The target is ubiquitin-related modifier 1 from Dekkera bruxellensis.

Target sequence: MAGGINVDVEFLGGLDSIFGGLTKAKCIVTRKDNNVPTMRDLLAYIVQNILVDREKDLCVFMQEENVRPGILVLINDTDWELEGELNYKLNNDDLISFTSTLHGG

Starting binder sequence: NVLEGIRDPLAQIARVRDLIVRHREKHVWYKALLAETEAWLAANADARGELGIKRHNAKQLEGVSERAIKRIREHIPEFQRLLGRLEGLA

The two are predicted to dock like this:
Amino acid sequence: MAGGINVDVEFLGGLDSIFGGLTKAKCIVTRKDNNVPTMRDLLAYIVQNILVDREKDLCVFMQEENVRPGILVLINDTDWELEGELNYKLNNDDLISFTSTLHGG
Amino acid sequence: NVLEGIRDPLAQIARVRDLIVRHREKHVWYKALLAETEAWLAANADARGELGIKRHNAKQLEGVSERAIKRIREHIPEFQRLLGRLEGLA
């Protein structure tokens, strides 16, 4: 049985508006191949399981397989740039914060 | 490790210089965000109802911004020391 990695996610700077008003969510992320899930897998999980209206709002959060430019990503308060961005391997109880630099929400 | 996969000393120096520049830029951005957020919170200290929910979310953003600033302030000196070591070897 593939083990899930539990992470806490925050949606800030108005991003909660496309995620049903949630500013926090608990995510259990798995991979089919049983390798350790990555940030790329977390983004897919969020789009598949938390984003309310994919047709309308996907472009608010994502550009291709990456976060939309202008979204800042912190892993345990450290900019994900230092942790490997999409290739970061998730750890249990990680805190992942997504903050939009766009006003509103 | 910020130098992972980089063996060329000049490329290592370039990577660390880039990290310093980008972190200084993010530092400015987070400080501006924090100041804006705290000003909004002060102006809306009595917020209730729907504005009360926005006030709660702003407190969350304030906390995240403060922690991000703290980490940036810790990392920039580390990058500067690393850069000094790399330049001394080159």

All structures and effects on binding described here are a model's predictions, plausible but never measured.

The first step grafts Y30->I onto the starting design, the initial parent, and is predicted to loosen its grip on the target. Y30 sits in the binder's first helix and rests against L72, on a strand of the target. Isoleucine still reaches that leucine, so the contact alone does not explain the loss. A shorter, branched side chain may fill the space less well than a broad aromatic ring.

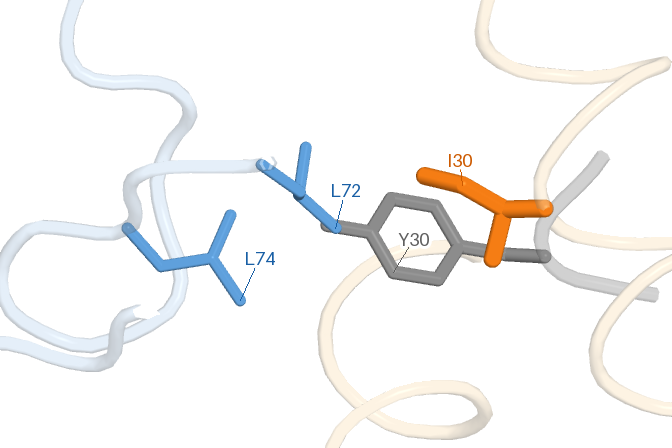
Y30->I beside target L72 and L74, with the old side chain in gray, the new one in orange and the target's residues in blue. These views use one predicted model apiece and draw its polar contacts as dashes; the text counts only contacts that most of the models share.

With L61->D included, the binder is expected to underperform the parent. L61, in the second helix, lies against target L12. Aspartate stays there, but it puts a charge beside a hydrocarbon side chain, which is probably costly. Nearby, binder Q60 loses both its hydrogen bond to target E10 and its contact with L12. A new salt bridge from binder R67 to E10 apparently does not make up the difference.

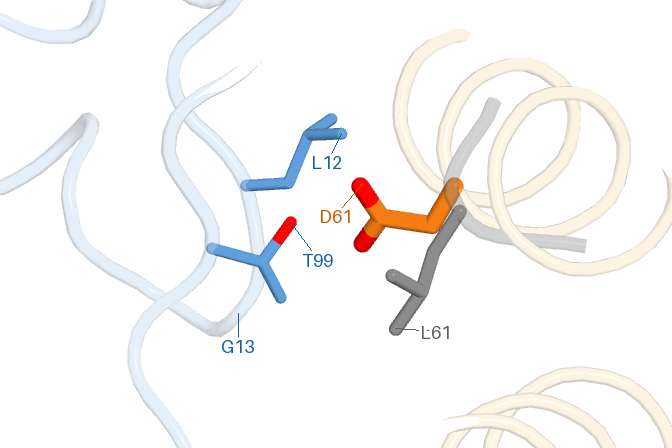
L61->D with target L12, G13 and T99.

The computed outcome of Y30->P is a large loss of binding. The model no longer places the binder on the target with any confidence, so there are no new contacts to interpret. Proline removes the ring that meets target L72, and it lacks the backbone NH that a helix uses for hydrogen bonding. Either could contribute.

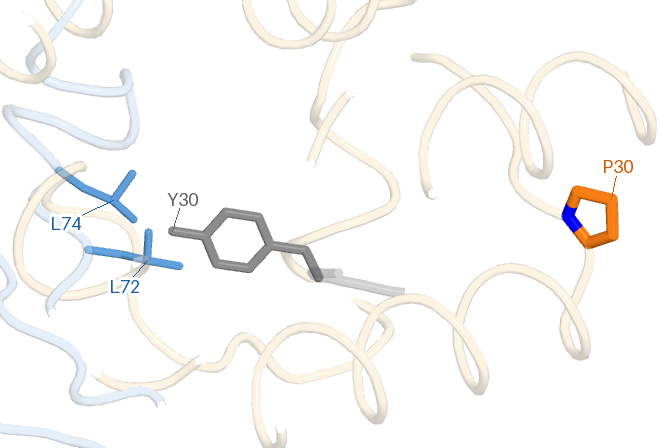
Y30->P laid onto the parent's pose, with target L72 and L74.

By prediction, F79->I leaves the binder holding the target far less tightly. In the parent, F79 of the second helix touches L82 on a target helix, as do binder L19, H23 and H75. The variant has no reliable docked arrangement. Since isoleucine is also hydrophobic, the size and shape of the ring seem to matter, whether for covering L82 or for holding the binder's own helices together.

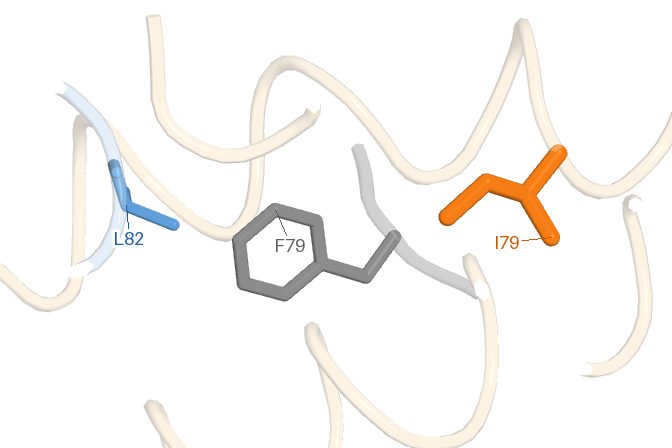
F79->I laid onto the parent's pose, with target L82.

Grafting W29->F onto the parent improves its predicted grip. Position 29, in the first helix, contacts target L72 and T101 both before and after the swap, so no new partner accounts for the gain. Phenylalanine is smaller than tryptophan and has no polar NH, and it may settle more comfortably on this largely nonpolar spot. The F29 design becomes the parent.

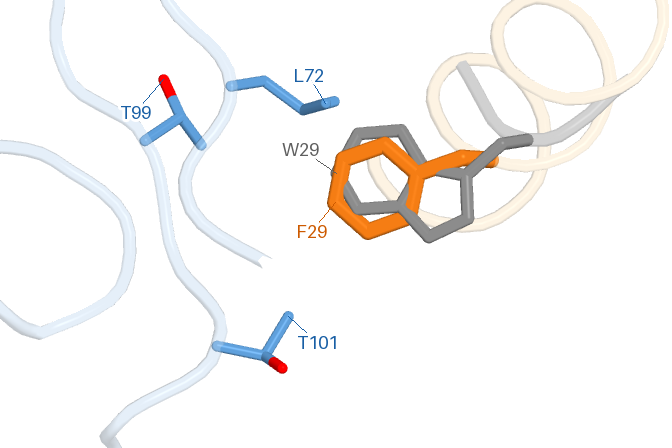
W29->F with target L72, T99 and T101.

As long as R71->Q is present, the binder is predicted to fall short of the parent. R71 extends from the second helix to lie against D77 in a target loop. Glutamine keeps that contact and makes a hydrogen bond to target T78, yet this is not enough. A likely reason is that the loop, which carries both D77 and D79, prefers a positive neighbor to a neutral one.

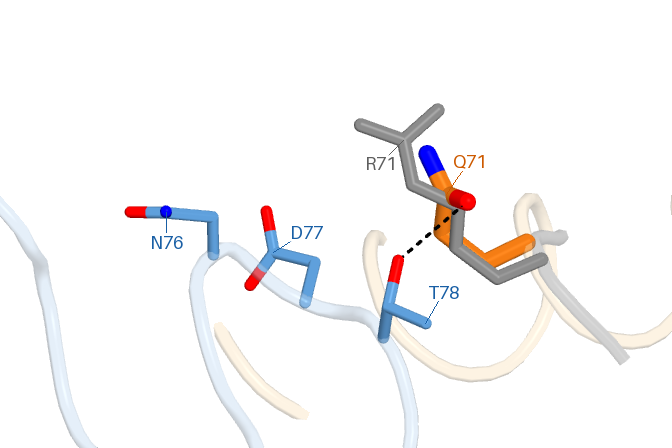
R71->Q with target N76, D77 and T78.

The modelled outcome of Q60->N is a loss of binding. From the second helix, Q60 forms hydrogen bonds to target E10 and to both the side chain and backbone of T23, while leaning on L12 and K24. Asparagine offers the same amide on a stalk one carbon shorter, and it only grazes L12, T23 and K24. It appears to give up those hydrogen bonds with nothing in return.

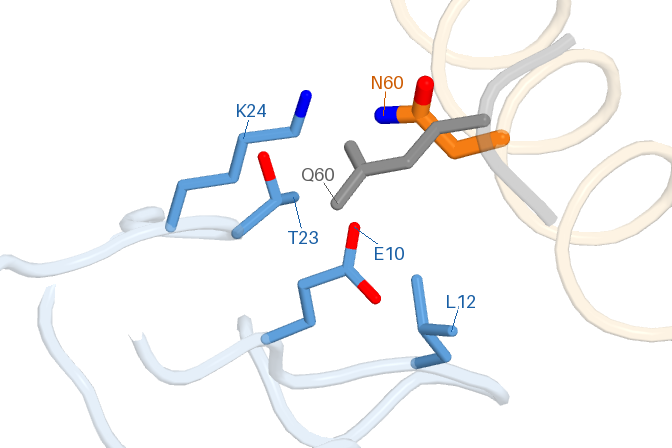
Q60->N with target E10, L12, T23 and K24.

Y30->D probably leaves the binder much more weakly bound, according to the model, which finds no convincing way to dock it. Aspartate would put a short, charged group where the ring meets target L72, and would add negative charge to a binder facing an acidic surface. Both are plausible penalties, though no contacts are available to confirm them.

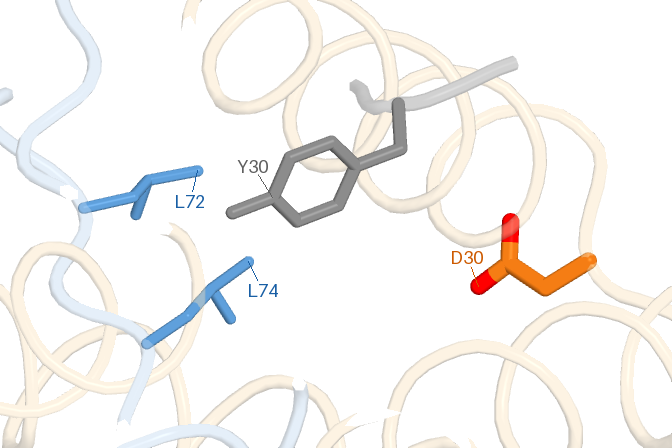
Y30->D laid onto the parent's pose, with target L72 and L74.

Adding R67->K to the parent loosens its computed grip. R67, in the second helix, lies against target D77 and forms a salt bridge with it. Lysine still touches D77, but the salt bridge is gone. The charge is the same, so the difference probably lies in arginine's longer reach and its flat guanidinium group, which pairs well with a carboxylate.

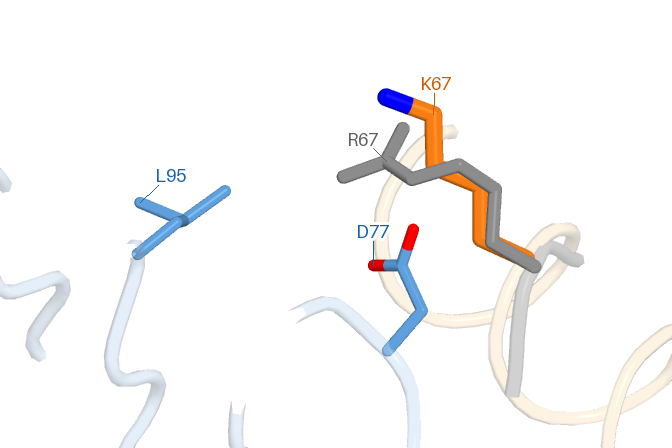
R67->K with target D77 and L95.

With E36->K in place, the binder is expected to do worse than the parent. E36 lies in the first helix at the rim of the interface, where it only brushes H103 near the target's C-terminus. Lysine makes no lasting contact with the target. So small a change in contacts hardly explains the loss, and the cause may be the reversed charge acting on the histidine or within the binder.

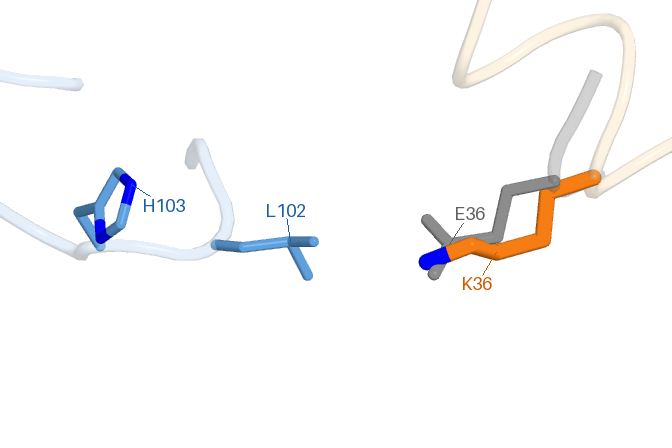
E36->K with target L102 and H103.

The predicted outcome of E36->M is no real change in binding. Methionine also gives up the faint contact with target H103 and finds no other partner. This suggests that neither that contact nor the negative charge is needed, and that the trouble with lysine is something it introduces. The parent keeps E36.

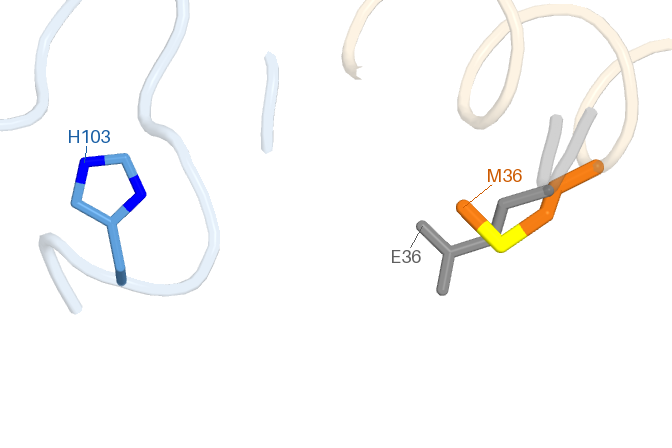
E36->M with target H103.

In the model, E36->D leaves the binder holding the target about as tightly as before. Aspartate keeps the charge on a shorter side chain and has no persistent contact with the target. Position 36 thus seems to accept acidic or neutral residues without drawing any benefit from the choice, and the parent stays as it is.

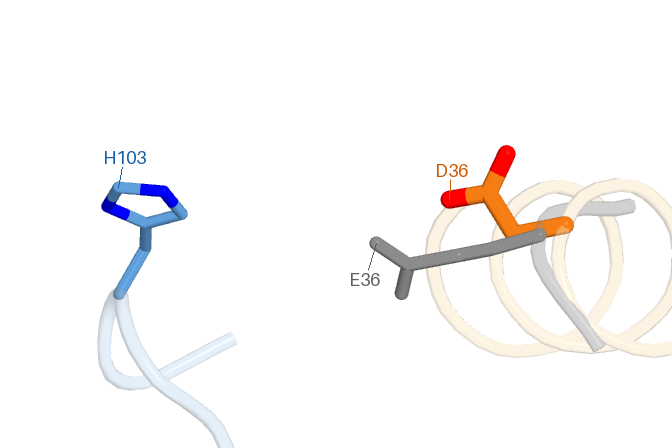
E36->D with target H103.

Grafting Q60->T onto the parent leaves its predicted grip essentially unchanged. Threonine retains only the contact with target K24, dropping the contact with L12 and the hydrogen bonds to E10 and T23. However, binder N57 now forms a hydrogen bond to T23, a replacement not seen with asparagine at position 60. That may explain why one short side chain is tolerated and the other is not. The glutamine's hydrogen bonds look dispensable, but with no gain from the swap, Q60 stays.

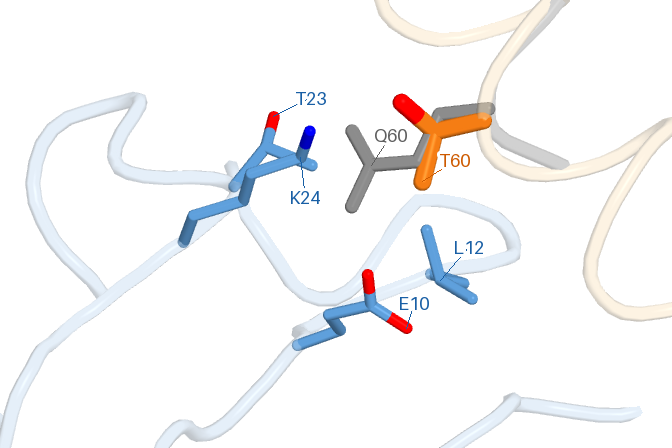
Q60->T with target E10, L12, T23 and K24.

As long as Y30->L is included, the binder is predicted to trail the parent. Leucine still touches target L72, but the neighboring binder residue F29 loses its own contact with L72. Leucine suits a helix well, so poor helix formation cannot account for every loss at this position. The two aliphatic replacements cost less than proline or aspartate, which suggests that nonpolar bulk supplies only part of what tyrosine offers.

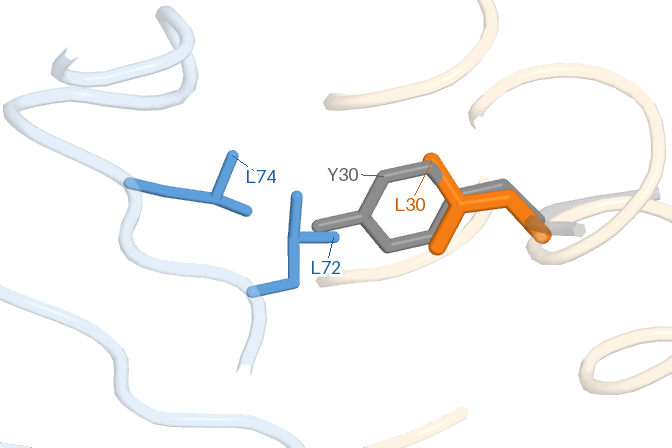
Y30->L with target L72 and L74.

The computed outcome of E66->K is a large gain in binding. Position 66 is in the second helix, and neither glutamate nor lysine has a steady contact with the target, but the binder shifts into a different pose. Binder K26 now lies against target E81 and L82, and binder R22 trades its salt bridge with E81 for a hydrogen bond to that residue's backbone. Binder F29 leaves target T101, and binder Y30 leaves target L72.

The effect seems to be indirect. Replacing an acid with a base may ease the approach to a surface bearing E10, D77, D79 and E81, or it may alter how the binder's helices sit together. Since the same swap at position 36 is predicted to weaken binding, overall charge cannot be the whole explanation. The design with F29 and K66 becomes the parent.

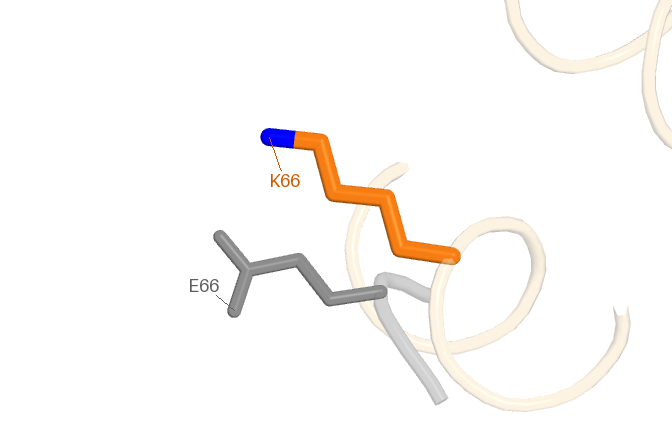
E66->K, with no target residue close enough to be drawn.

K26->R is expected to leave the binder bound about as tightly as the parent. From the first helix, K26 forms salt bridges with target D79 and E81 and lies against both of them and L82. Arginine preserves the salt bridges and the packing on E81 and L82, though it no longer packs against D79. Unlike position 67, this site seems content with either long, positive side chain. K26 is retained.

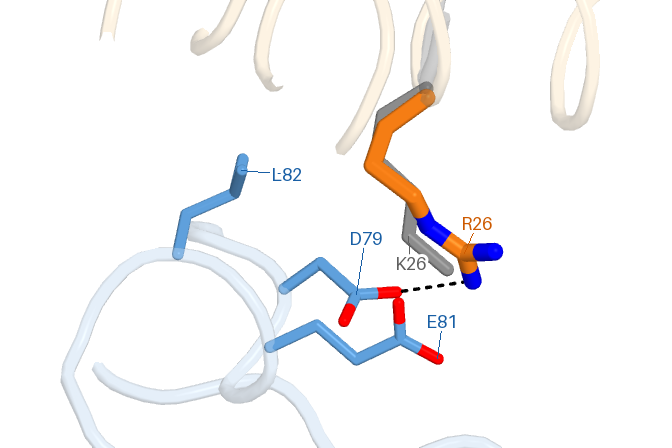
K26->R with target D79, E81 and L82.

Grafting A68->K onto the parent sharply loosens its predicted grip. A68, in the second helix, sits against L74 on a target strand. Lysine keeps that contact and reaches target D79, but forms no salt bridge with it. Binder Y30 moves off D79 and back to target L72, binder K26 loses target L82, and binder R71 loses its hydrogen bond to the backbone of target N76. Binder E36 does gain a contact with target H103. The pattern suggests that a long, charged side chain crowds a snug, nonpolar spot and displaces its neighbors.

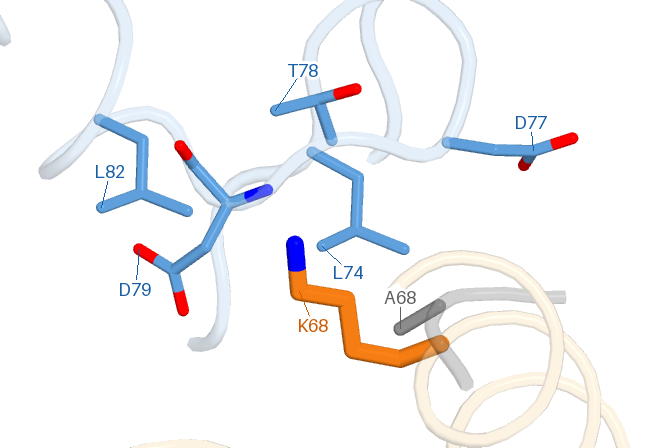
A68->K with target L74, D77, T78, D79 and L82.

The best design overall carries W29->F and E66->K, and is predicted to bind far better than the starting design, with a confidently modelled interface.

Final binder sequence: NVLEGIRDPLAQIARVRDLIVRHREKHVFYKALLAETEAWLAANADARGELGIKRHNAKQLEGVSKRAIKRIREHIPEFQRLLGRLEGLA

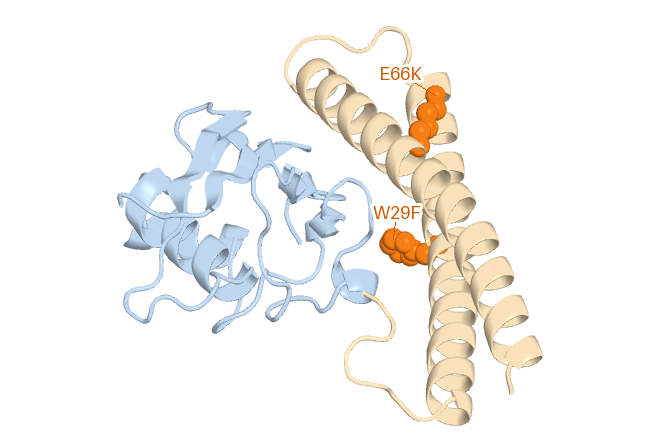
The whole final complex, with the target in pale blue, the binder in pale orange and the side chains that differ from the start as orange spheres.

The predictions favor a binder that covers the target's exposed strands with well-fitted nonpolar side chains. In the final pose, binder F29 meets target L72, V64 meets L74 and T99, A68 meets L74, and L61 meets T101. Phenylalanine is preferred to tryptophan at 29, and position 68 seems to need a small residue. Tyrosine at 30, which ends up hydrogen-bonded to target D79, and phenylalanine at 79 do better than every replacement tried, although those comparisons precede the shift in pose and F79 has no clear target contact afterward.

For the target's acidic residues, the predictions favor long, positive side chains. Binder K26 bridges D79 and E81, and arginine serves equally well there. Arginine is the preferred choice at 67, which pairs with target E10 and D77 and hydrogen-bonds to S97, and at 71, which pairs with D77 and binds the backbone of N76. At the edges, binder R22, N57 and Q60 hydrogen-bond to the backbones of target E81, G14 and G13, respectively, while binder H23 and H75 rest on target L82 and T78. Lysine at 66 is strongly favored even without touching the target.

The predictions argue against aspartate at 30 or 61, proline or aliphatic residues at 30, isoleucine at 79, asparagine at 60 and glutamine at 71. They also disfavor lysine at 36, 67 or 68, so positive charge appears to help against this acidic target only where its position and shape fit.